# Mutating a nanobody against a DUF4258 protein

The target was a DUF4258 domain-containing protein from a Micrarchaeota archaeon.

Target sequence: MRLSKGELELVFSLHAVFRAEERGIDGRTLKAVVATGSFEKFGKNGLKIVKQTRDGRIVLVCRFLKPGLVKILTVEKAD

Starting nanobody, numbered sequentially along the chain: QVQLQESGGGLVQAGGSLRLSCAASGNIFRIQAMGWYRQAPGKEREFVASINRYGDTDYADSVKGRFTISRDNAKNTVYLQMNSLKPEDTAVYYCAVLARLSPGGPFESLYWGQGTQVTVSS

Predicted complex (target, then binder):
């Protein structure tokens, strides 16, 4: 899955989709998290996208591959 | 409908090599990523390696430097070259494909093969 937010392109890894399915997070929810979530940089290349939903707090753990391109490595949910 | 044909599993001595293949077929609009998971008896299925349509690869730490994932996009086929095999690599290896079946579909879905046994003897 490939999404855009402004100048950023975001690509889901296979494992990120696997983790989302394990947690009952569908693609519509993933799109919403990218569109409306809070972006939090960490480390040199790290990015977290965080959204509080009625079903829990969803965190996309990401890494910049290069300027303008982000890879989503995994999906976490905390209640 | 997606069909995954896995091959290349078997019995090998520790230190040996195997090459797994998985070919995807069916009504597929686009394959976003292909990869491998494995499951040993009594354990949860674990990620091994993946490659996406842009050529980006991911590996579990336990296989880095020993396993190499590659693809042939013309054949919708992913390969896993497994070198320096250890007894702890013994598992059923599952092909996983992230694909979109139509251009108007909502999202890619994850499809699984039936699995191929890899057994590494000491």
């Amino acid at each position: 899955m490939r999404l855009s937010k402004g100048e950023l392109e975001l690509v889901f890894s296979l494992h990120a989709v696997f983790r989302a399915e394990e947690r009952g997070i569908d693609g519509r929810t993933l799109k919403a998290v990218v569109a409306t979530g809070s972006f939090e940089k960490f480390g040199k290349n790290g990015l977290k996208i965080v959204k509080q939903t009625r079903d829990g707090r969803i965190v996309l753990v990401c890494r910049f591959l290069k300027p303008g391109l982000v890879k989503i490595l995994t999906v976490e949910k905390a209640d | 409908q997606v069909q995954l044909q896995e091959s290349g599993g078997g019995l090998v001595q520790a230190g040996g090599s195997l090459r797994l293949s998985c070919a995807a077929s069916g009504n597929i609009f686009r394959i976003q990523a292909m990869g491998w998971y494995r499951q040993a008896p009594g354990k949860e299925r674990e990620f091994v390696a993946s490659i996406n349509r842009y050529g980006d690869t991911d590996y579990a730490d336990s296989v880095k430097g020993r396993f190499t994932i590659s693809r042939d996009n013309a054949k919708n086929t992913v390969y896993l070259q497994m070198n320096s095999l250890k007894p702890e690599d013994t598992a059923v290896y599952y092909c996983a494909v992230l694909a979109r079946l139509s251009p108007g579909g909502p999202f890619e879905s994850l499809y699984w093969g039936q699995g191929t046994q890899v057994t590494v003897s000491s």

All structures and binding outcomes here were predicted by computation, and none was measured.

## Variant 1: Thr57 and Leu110

Glutamate in place of the nanobody's Thr57 and tryptophan in place of Leu110 sharply reduced predicted binding. Leu110, in CDR3, had rested against target Leu14, Phe18 and Glu21, while Thr57, in CDR2, only grazed target Lys71. Tryptophan may have been too bulky, but no reliable pose emerged to show it.

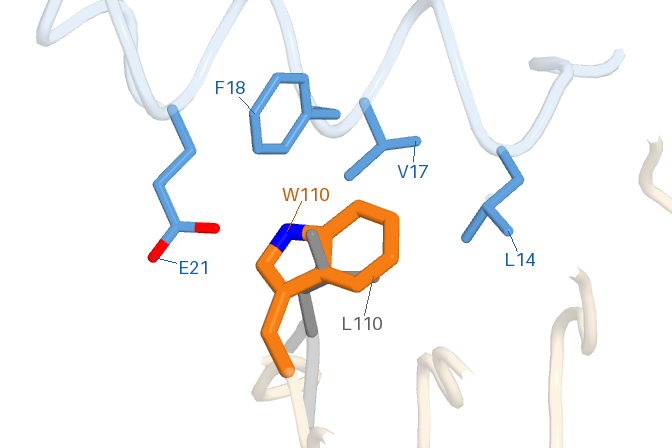
Tryptophan (orange) in place of Leu110 (gray), with target Leu14, Val17, Phe18 and Glu21 in blue. Here and below, any dashes link polar atoms that lie close in one sampled model; the description keeps to bonds found in a majority of the models.

## Variant 2: Leu110

With isoleucine in place of Leu110, the modelled interface improved, and this became the parent sequence. Isoleucine kept leucine's contacts and added target Val17, suggesting that its branching fitted this helical surface better. Elsewhere, nanobody Asp56 gained a salt bridge to target Lys71, and target Leu14 exchanged contact with nanobody Ala33 for Leu98.

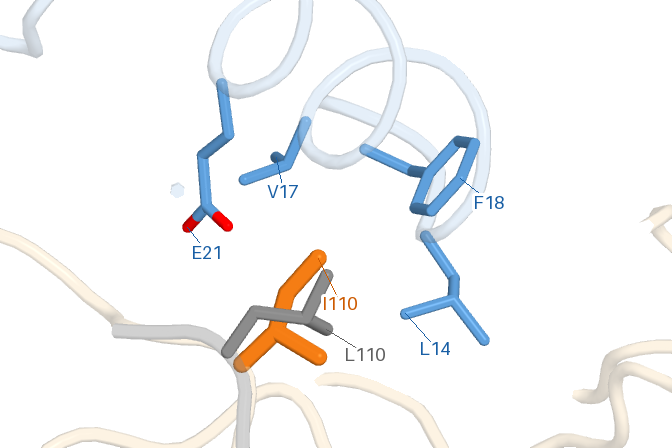
Isoleucine in place of Leu110, beside target Leu14, Val17, Phe18 and Glu21.

## Variant 3: Gly35, Arg53, Thr57 and Leu98

Leucine in place of Gly35, lysine in place of Arg53, alanine in place of Thr57 and asparagine in place of Leu98 greatly reduced predicted binding. The variant could not be placed confidently. Leu98 had covered target Leu14 and Val17, a greasy patch that probably suited polar asparagine poorly.

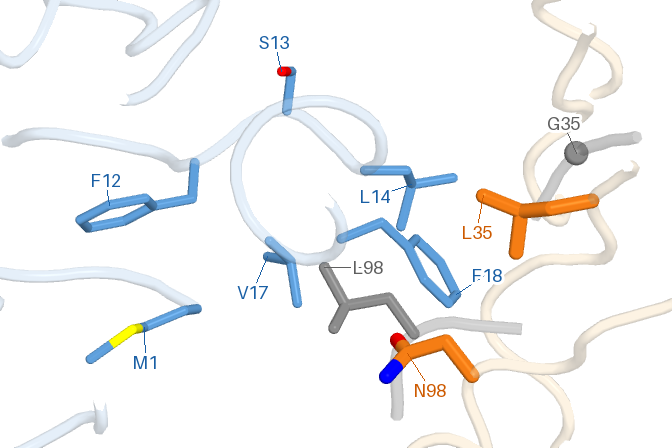
Asparagine in place of Leu98 and leucine in place of Gly35, near target Leu14 and Val17.

## Variant 4: Asp58

Histidine in place of Asp58 made the modelled interface deteriorate severely, leaving no dependable pose. This CDR2 aspartate had formed a salt bridge with target Lys71. Histidine is mostly neutral, so the lost charge pairing was the likely cause.

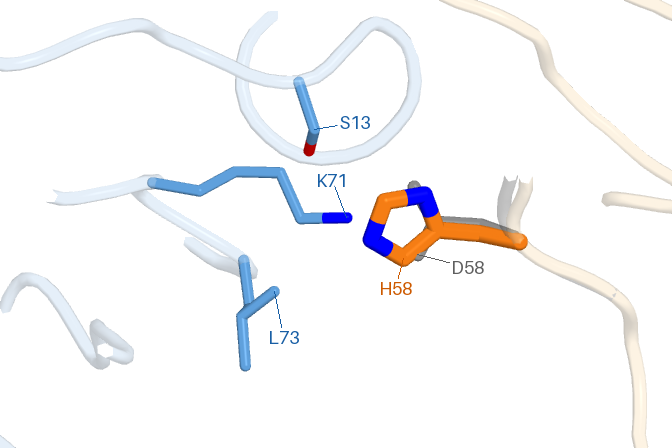
Histidine in place of Asp58, overlaid on the parent's pose near target Ser13, Lys71 and Leu73.

## Variant 5: Asn52, Leu98, Gly104 and Glu108

This variant carried aspartate in place of Asn52, tryptophan in place of Leu98, threonine in place of Gly104 and proline in place of Glu108. Predicted binding improved, and all four entered the parent sequence.

Trp98 retained target Leu14 and Val17 and also reached Met1 and Phe12. Pro108 still leaned on target Met1, without glutamate's hydrogen bond to its backbone. Positions 52 and 104 made no lasting contact before or after, and no single mutation could be credited.

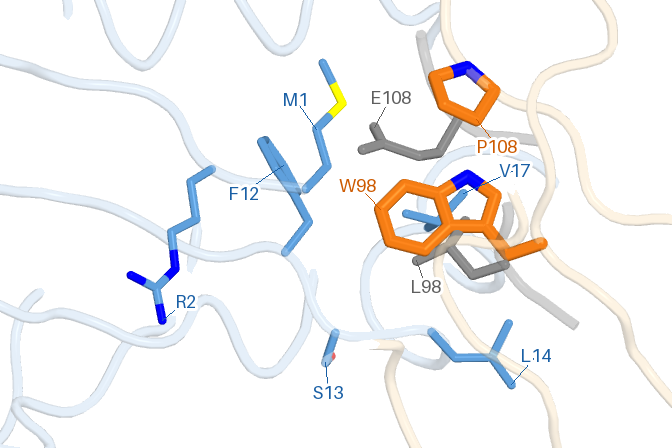
Tryptophan in place of Leu98 and proline in place of Glu108, with target Met1, Phe12, Leu14 and Val17.

## Variant 6: Gly35 and Phe107

With tyrosine in place of Gly35 and isoleucine in place of Phe107, predicted binding fell steeply and the pose became uncertain. Phe107, in CDR3, had nestled among target Met1, Val17, Gly27, Leu30 and Lys31. Isoleucine may have underfilled that site, while tyrosine in CDR1 may have crowded target Leu14.

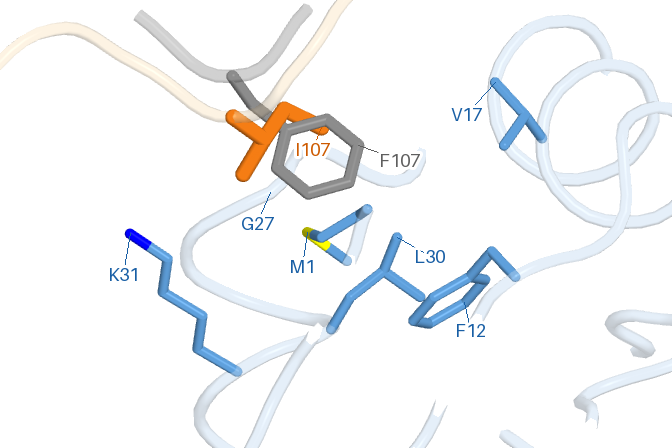
Isoleucine in place of Phe107, near target Met1, Val17, Gly27, Leu30 and Lys31.

## Variant 7: Gly35, Ser50, Ala96 and Phe107

Asparagine in place of Gly35, alanine in place of Ser50, isoleucine in place of Ala96 and serine in place of Phe107 strongly reduced predicted binding. No convincing complex formed in the model. The first three positions had bordered target Leu14, and small, polar serine seemed unlikely to replace the ring's packing.

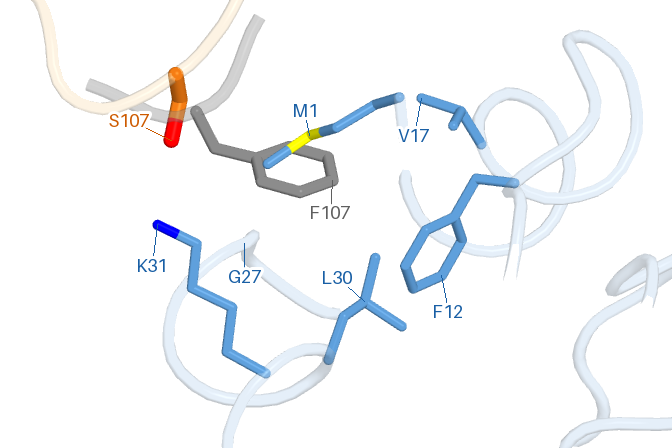
Serine in place of Phe107, overlaid on the parent's pose near target Met1, Val17 and Leu30.

## Variant 8: Gly35, Arg100, Phe107 and Ile110

Next came methionine in place of Gly35, lysine in place of Arg100, leucine in place of Phe107 and glycine in place of Ile110. The modelled interface deteriorated badly, with no trustworthy pose. Removing both the aromatic ring and the side chain covering target Leu14, Val17 and Phe18 plausibly cost much hydrophobic contact.

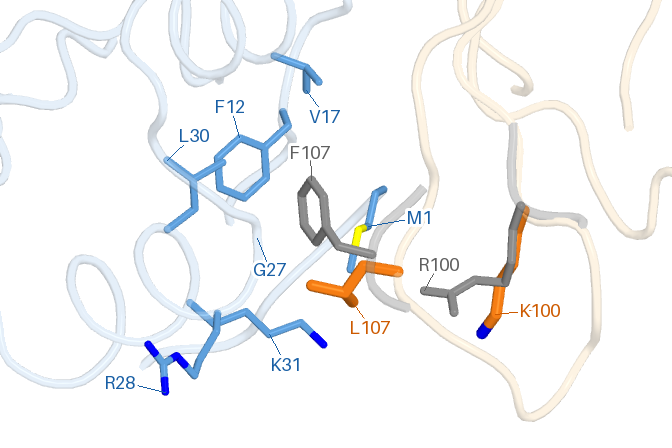
Leucine in place of Phe107 and lysine in place of Arg100, overlaid on the parent's pose near target Met1, Gly27 and Lys31.

## Variant 9: Trp98 and Gly105

Leucine in place of Trp98 and glutamine in place of Gly105 improved predicted binding, giving a new parent sequence. The restored Leu98 kept target Leu14 and Val17 but released Met1 and Phe12, while position 105 still had no persistent contact.

New salt bridges appeared in CDR2, from Asp52 to target Lys71 and from Asp56 and Asp58 to target Arg63. The mutations may have let the nanobody settle with its acidic loop better placed against these basic residues.

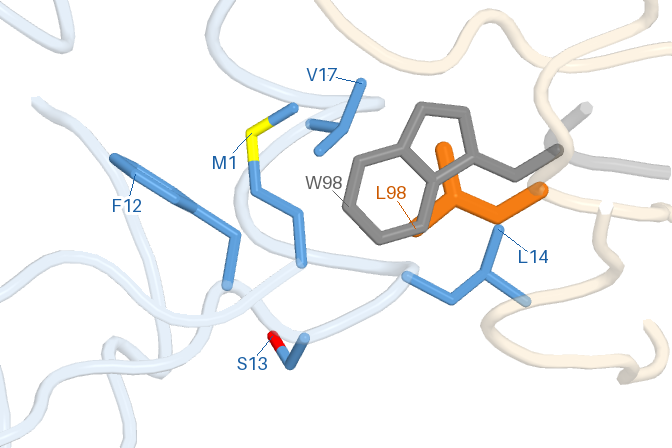
Leucine in place of Trp98, with target Met1, Phe12, Leu14 and Val17.

## Variant 10: Tyr54, Asp56, Thr57 and Phe107

Arginine in place of Tyr54, asparagine in place of both Asp56 and Thr57, and leucine in place of Phe107 left predicted binding far weaker. Position 54 lost contact with target Arg2, perhaps through charge repulsion. Neutral Asn56 gave up the salt bridges to target Arg63 and Lys71, and Leu107 reached only target Met1 and Gly27.

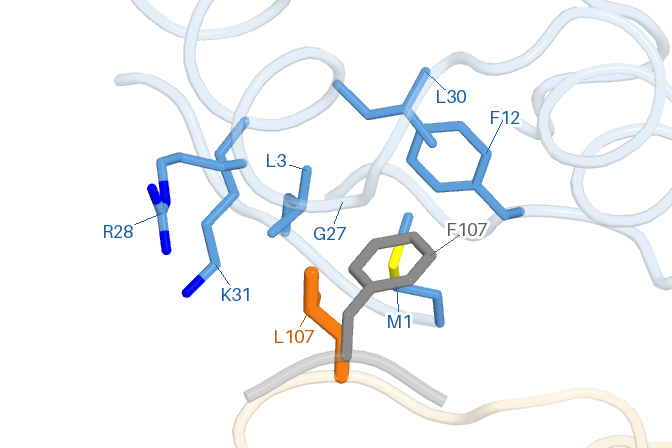
Leucine in place of Phe107, near target Met1, Phe12, Gly27, Leu30 and Lys31.

## Variant 11: Phe107

On its own, leucine in place of Phe107 greatly reduced predicted binding. It kept target Met1 and Gly27 but lost Phe12, Val17, Leu30 and Lys31. The backbone hydrogen bond from nanobody Pro106 to target Lys31 also disappeared. Hydrophobicity was apparently not enough without the ring's reach and flat shape.

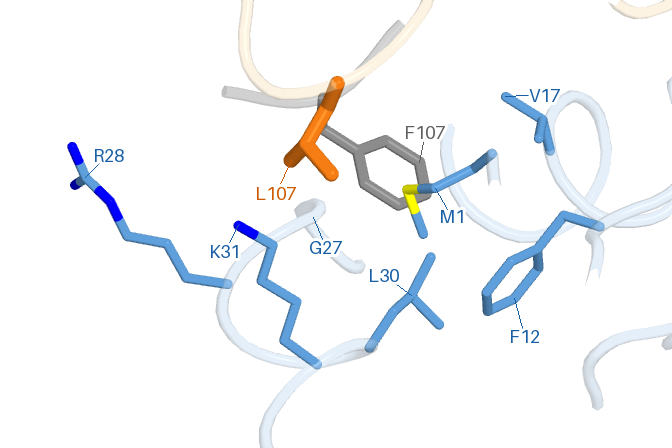
Leucine in place of Phe107, with target Met1, Phe12, Val17, Gly27, Leu30 and Lys31.

## Variant 12: Leu98, Arg100, Phe107 and Ser109

With isoleucine in place of Leu98, tyrosine in place of Arg100, tryptophan in place of Phe107 and threonine in place of Ser109, the modelled interface deteriorated. Ile98 added target Phe12, but Tyr100 lost arginine's contact with target Met1. Trp107 held only target Gly27 and Leu30, suggesting that the larger ring fitted less well.

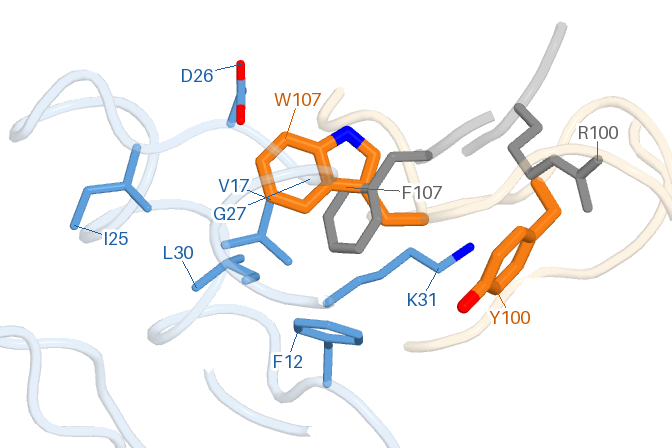
Tryptophan in place of Phe107 and tyrosine in place of Arg100, near target Phe12, Gly27 and Leu30.

## Variant 13: Asp52, Thr57, Pro108 and Ile110

Asparagine in place of Asp52, isoleucine in place of Thr57, aspartate in place of Pro108 and leucine in place of Ile110 sharply reduced predicted binding. Position 52 lost its salt bridge to target Lys71, those to target Arg63 vanished, and Leu110 missed target Leu14 and Val17. A new hydrogen bond from Asp108 to the backbone of target Met1 evidently did not compensate.

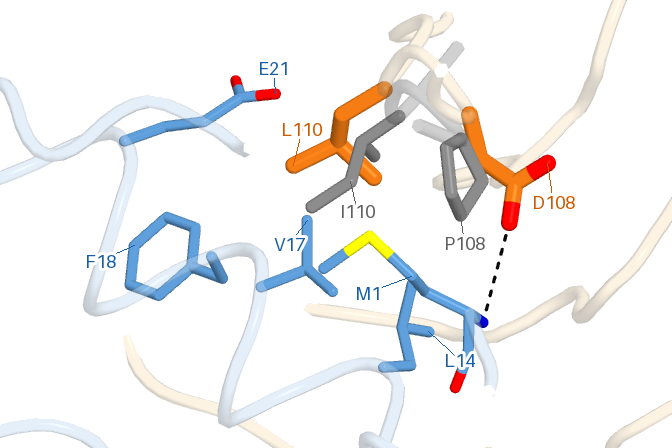
Leucine in place of Ile110 and aspartate in place of Pro108, with target Met1, Leu14, Val17 and Phe18.

## Variant 14: Ile110

Threonine in place of Ile110 reduced predicted binding. It hydrogen-bonded to target Glu21 but surrendered the packing against target Leu14, Val17 and Phe18. Since threonine branches at the same carbon as isoleucine, nonpolar bulk appeared to be what was missing.

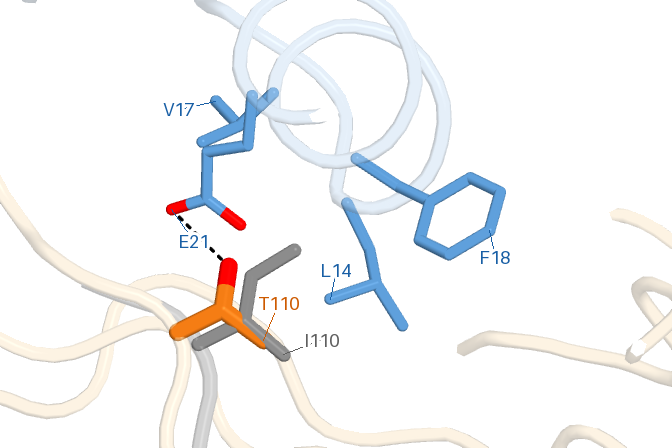
Threonine in place of Ile110, beside target Leu14, Val17, Phe18 and Glu21.

## Variant 15: Ser50, Tyr54, Ala96 and Phe107

This variant combined aspartate in place of Ser50, glutamate in place of Tyr54, phenylalanine in place of Ala96 and tryptophan in place of Phe107. The modelled interface deteriorated severely, and the pose was unresolved. Small Ser50 and Ala96 had both touched target Leu14, where a charge or a large ring may have been hard to accommodate.

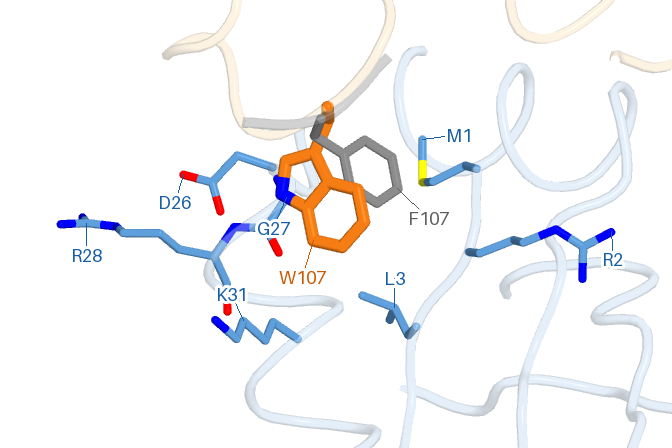
Tryptophan in place of Phe107, near target Met1, Gly27, Arg28 and Lys31.

## Variant 16: Leu98 and Arg100

With methionine in place of Leu98 and tyrosine in place of Arg100, predicted binding was reduced. Methionine preserved the contacts with target Leu14 and Val17, but Tyr100 only brushed target Met1. Nanobody Phe107 lost target Phe12, and Pro106 its hydrogen bond to target Lys31, hinting that CDR3 had shifted.

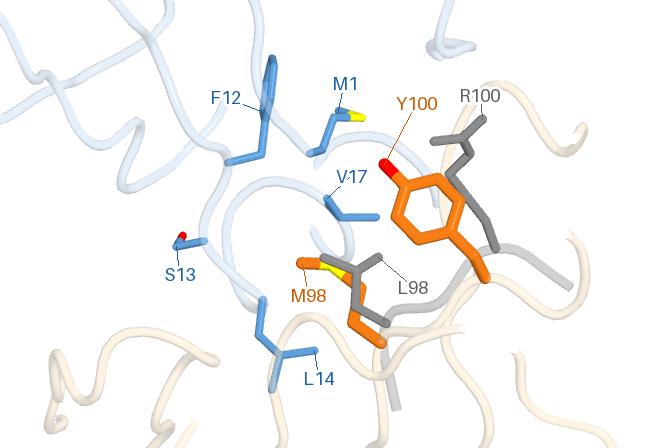
Methionine in place of Leu98 and tyrosine in place of Arg100, with target Met1, Phe12, Leu14 and Val17.

## Variant 17: Phe107

Proline in place of Phe107 caused a large reduction in predicted binding. None of the ring's contacts persisted, and neighbouring Pro106 lost its hydrogen bond to target Lys31. Proline was probably too short for the site and may also have distorted the loop.

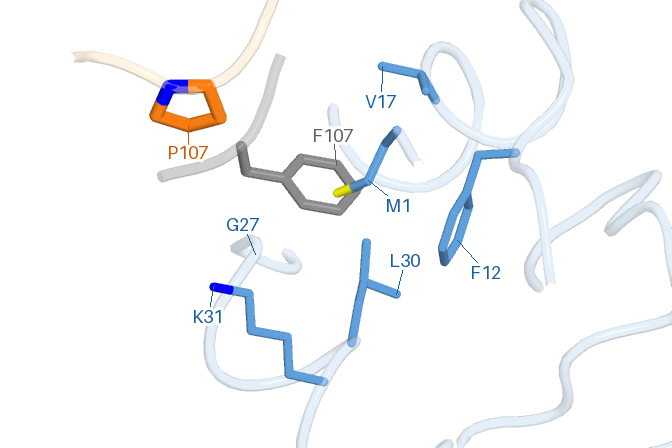
Proline in place of Phe107, near target Met1, Phe12, Val17, Gly27, Leu30 and Lys31.

## What the predictions favored

Variant 9 was the best design, with a confidently modelled interface and predicted binding far better than at the start. It carried aspartate in place of Asn52, threonine in place of Gly104, glutamine in place of Gly105, proline in place of Glu108 and isoleucine in place of Leu110.

Final sequence: QVQLQESGGGLVQAGGSLRLSCAASGNIFRIQAMGWYRQAPGKEREFVASIDRYGDTDYADSVKGRFTISRDNAKNTVYLQMNSLKPEDTAVYYCAVLARLSPTQPFPSIYWGQGTQVTVSS

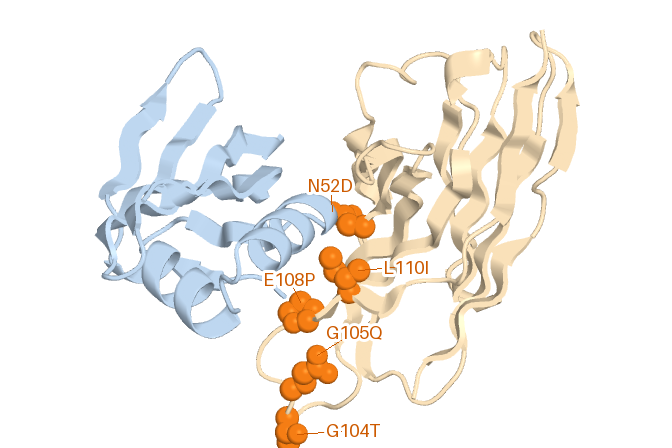
The final complex, with the target in pale blue, the nanobody in pale orange and side chains that differ from the start as orange spheres.

The predictions favored closely fitted hydrophobic side chains in CDR3: phenylalanine at 107 for the site around target Met1, Phe12, Val17 and Leu30, with isoleucine at 110 and leucine at 98 against target Leu14 and Val17. Framework Tyr37, Phe47 and Trp112, never mutated, added cover around target His15 and Phe18. They also favored an acidic CDR2, with aspartates at 52, 56 and 58 facing target Arg63 and Lys71.

The clearest things to avoid were shrinking Phe107, making position 110 polar and removing the charge at 58, each of which reduced predicted binding alone. Tryptophan at 107, replacements for Arg100 and larger residues at 35 or 96 also fared poorly, though they were only tried alongside other mutations.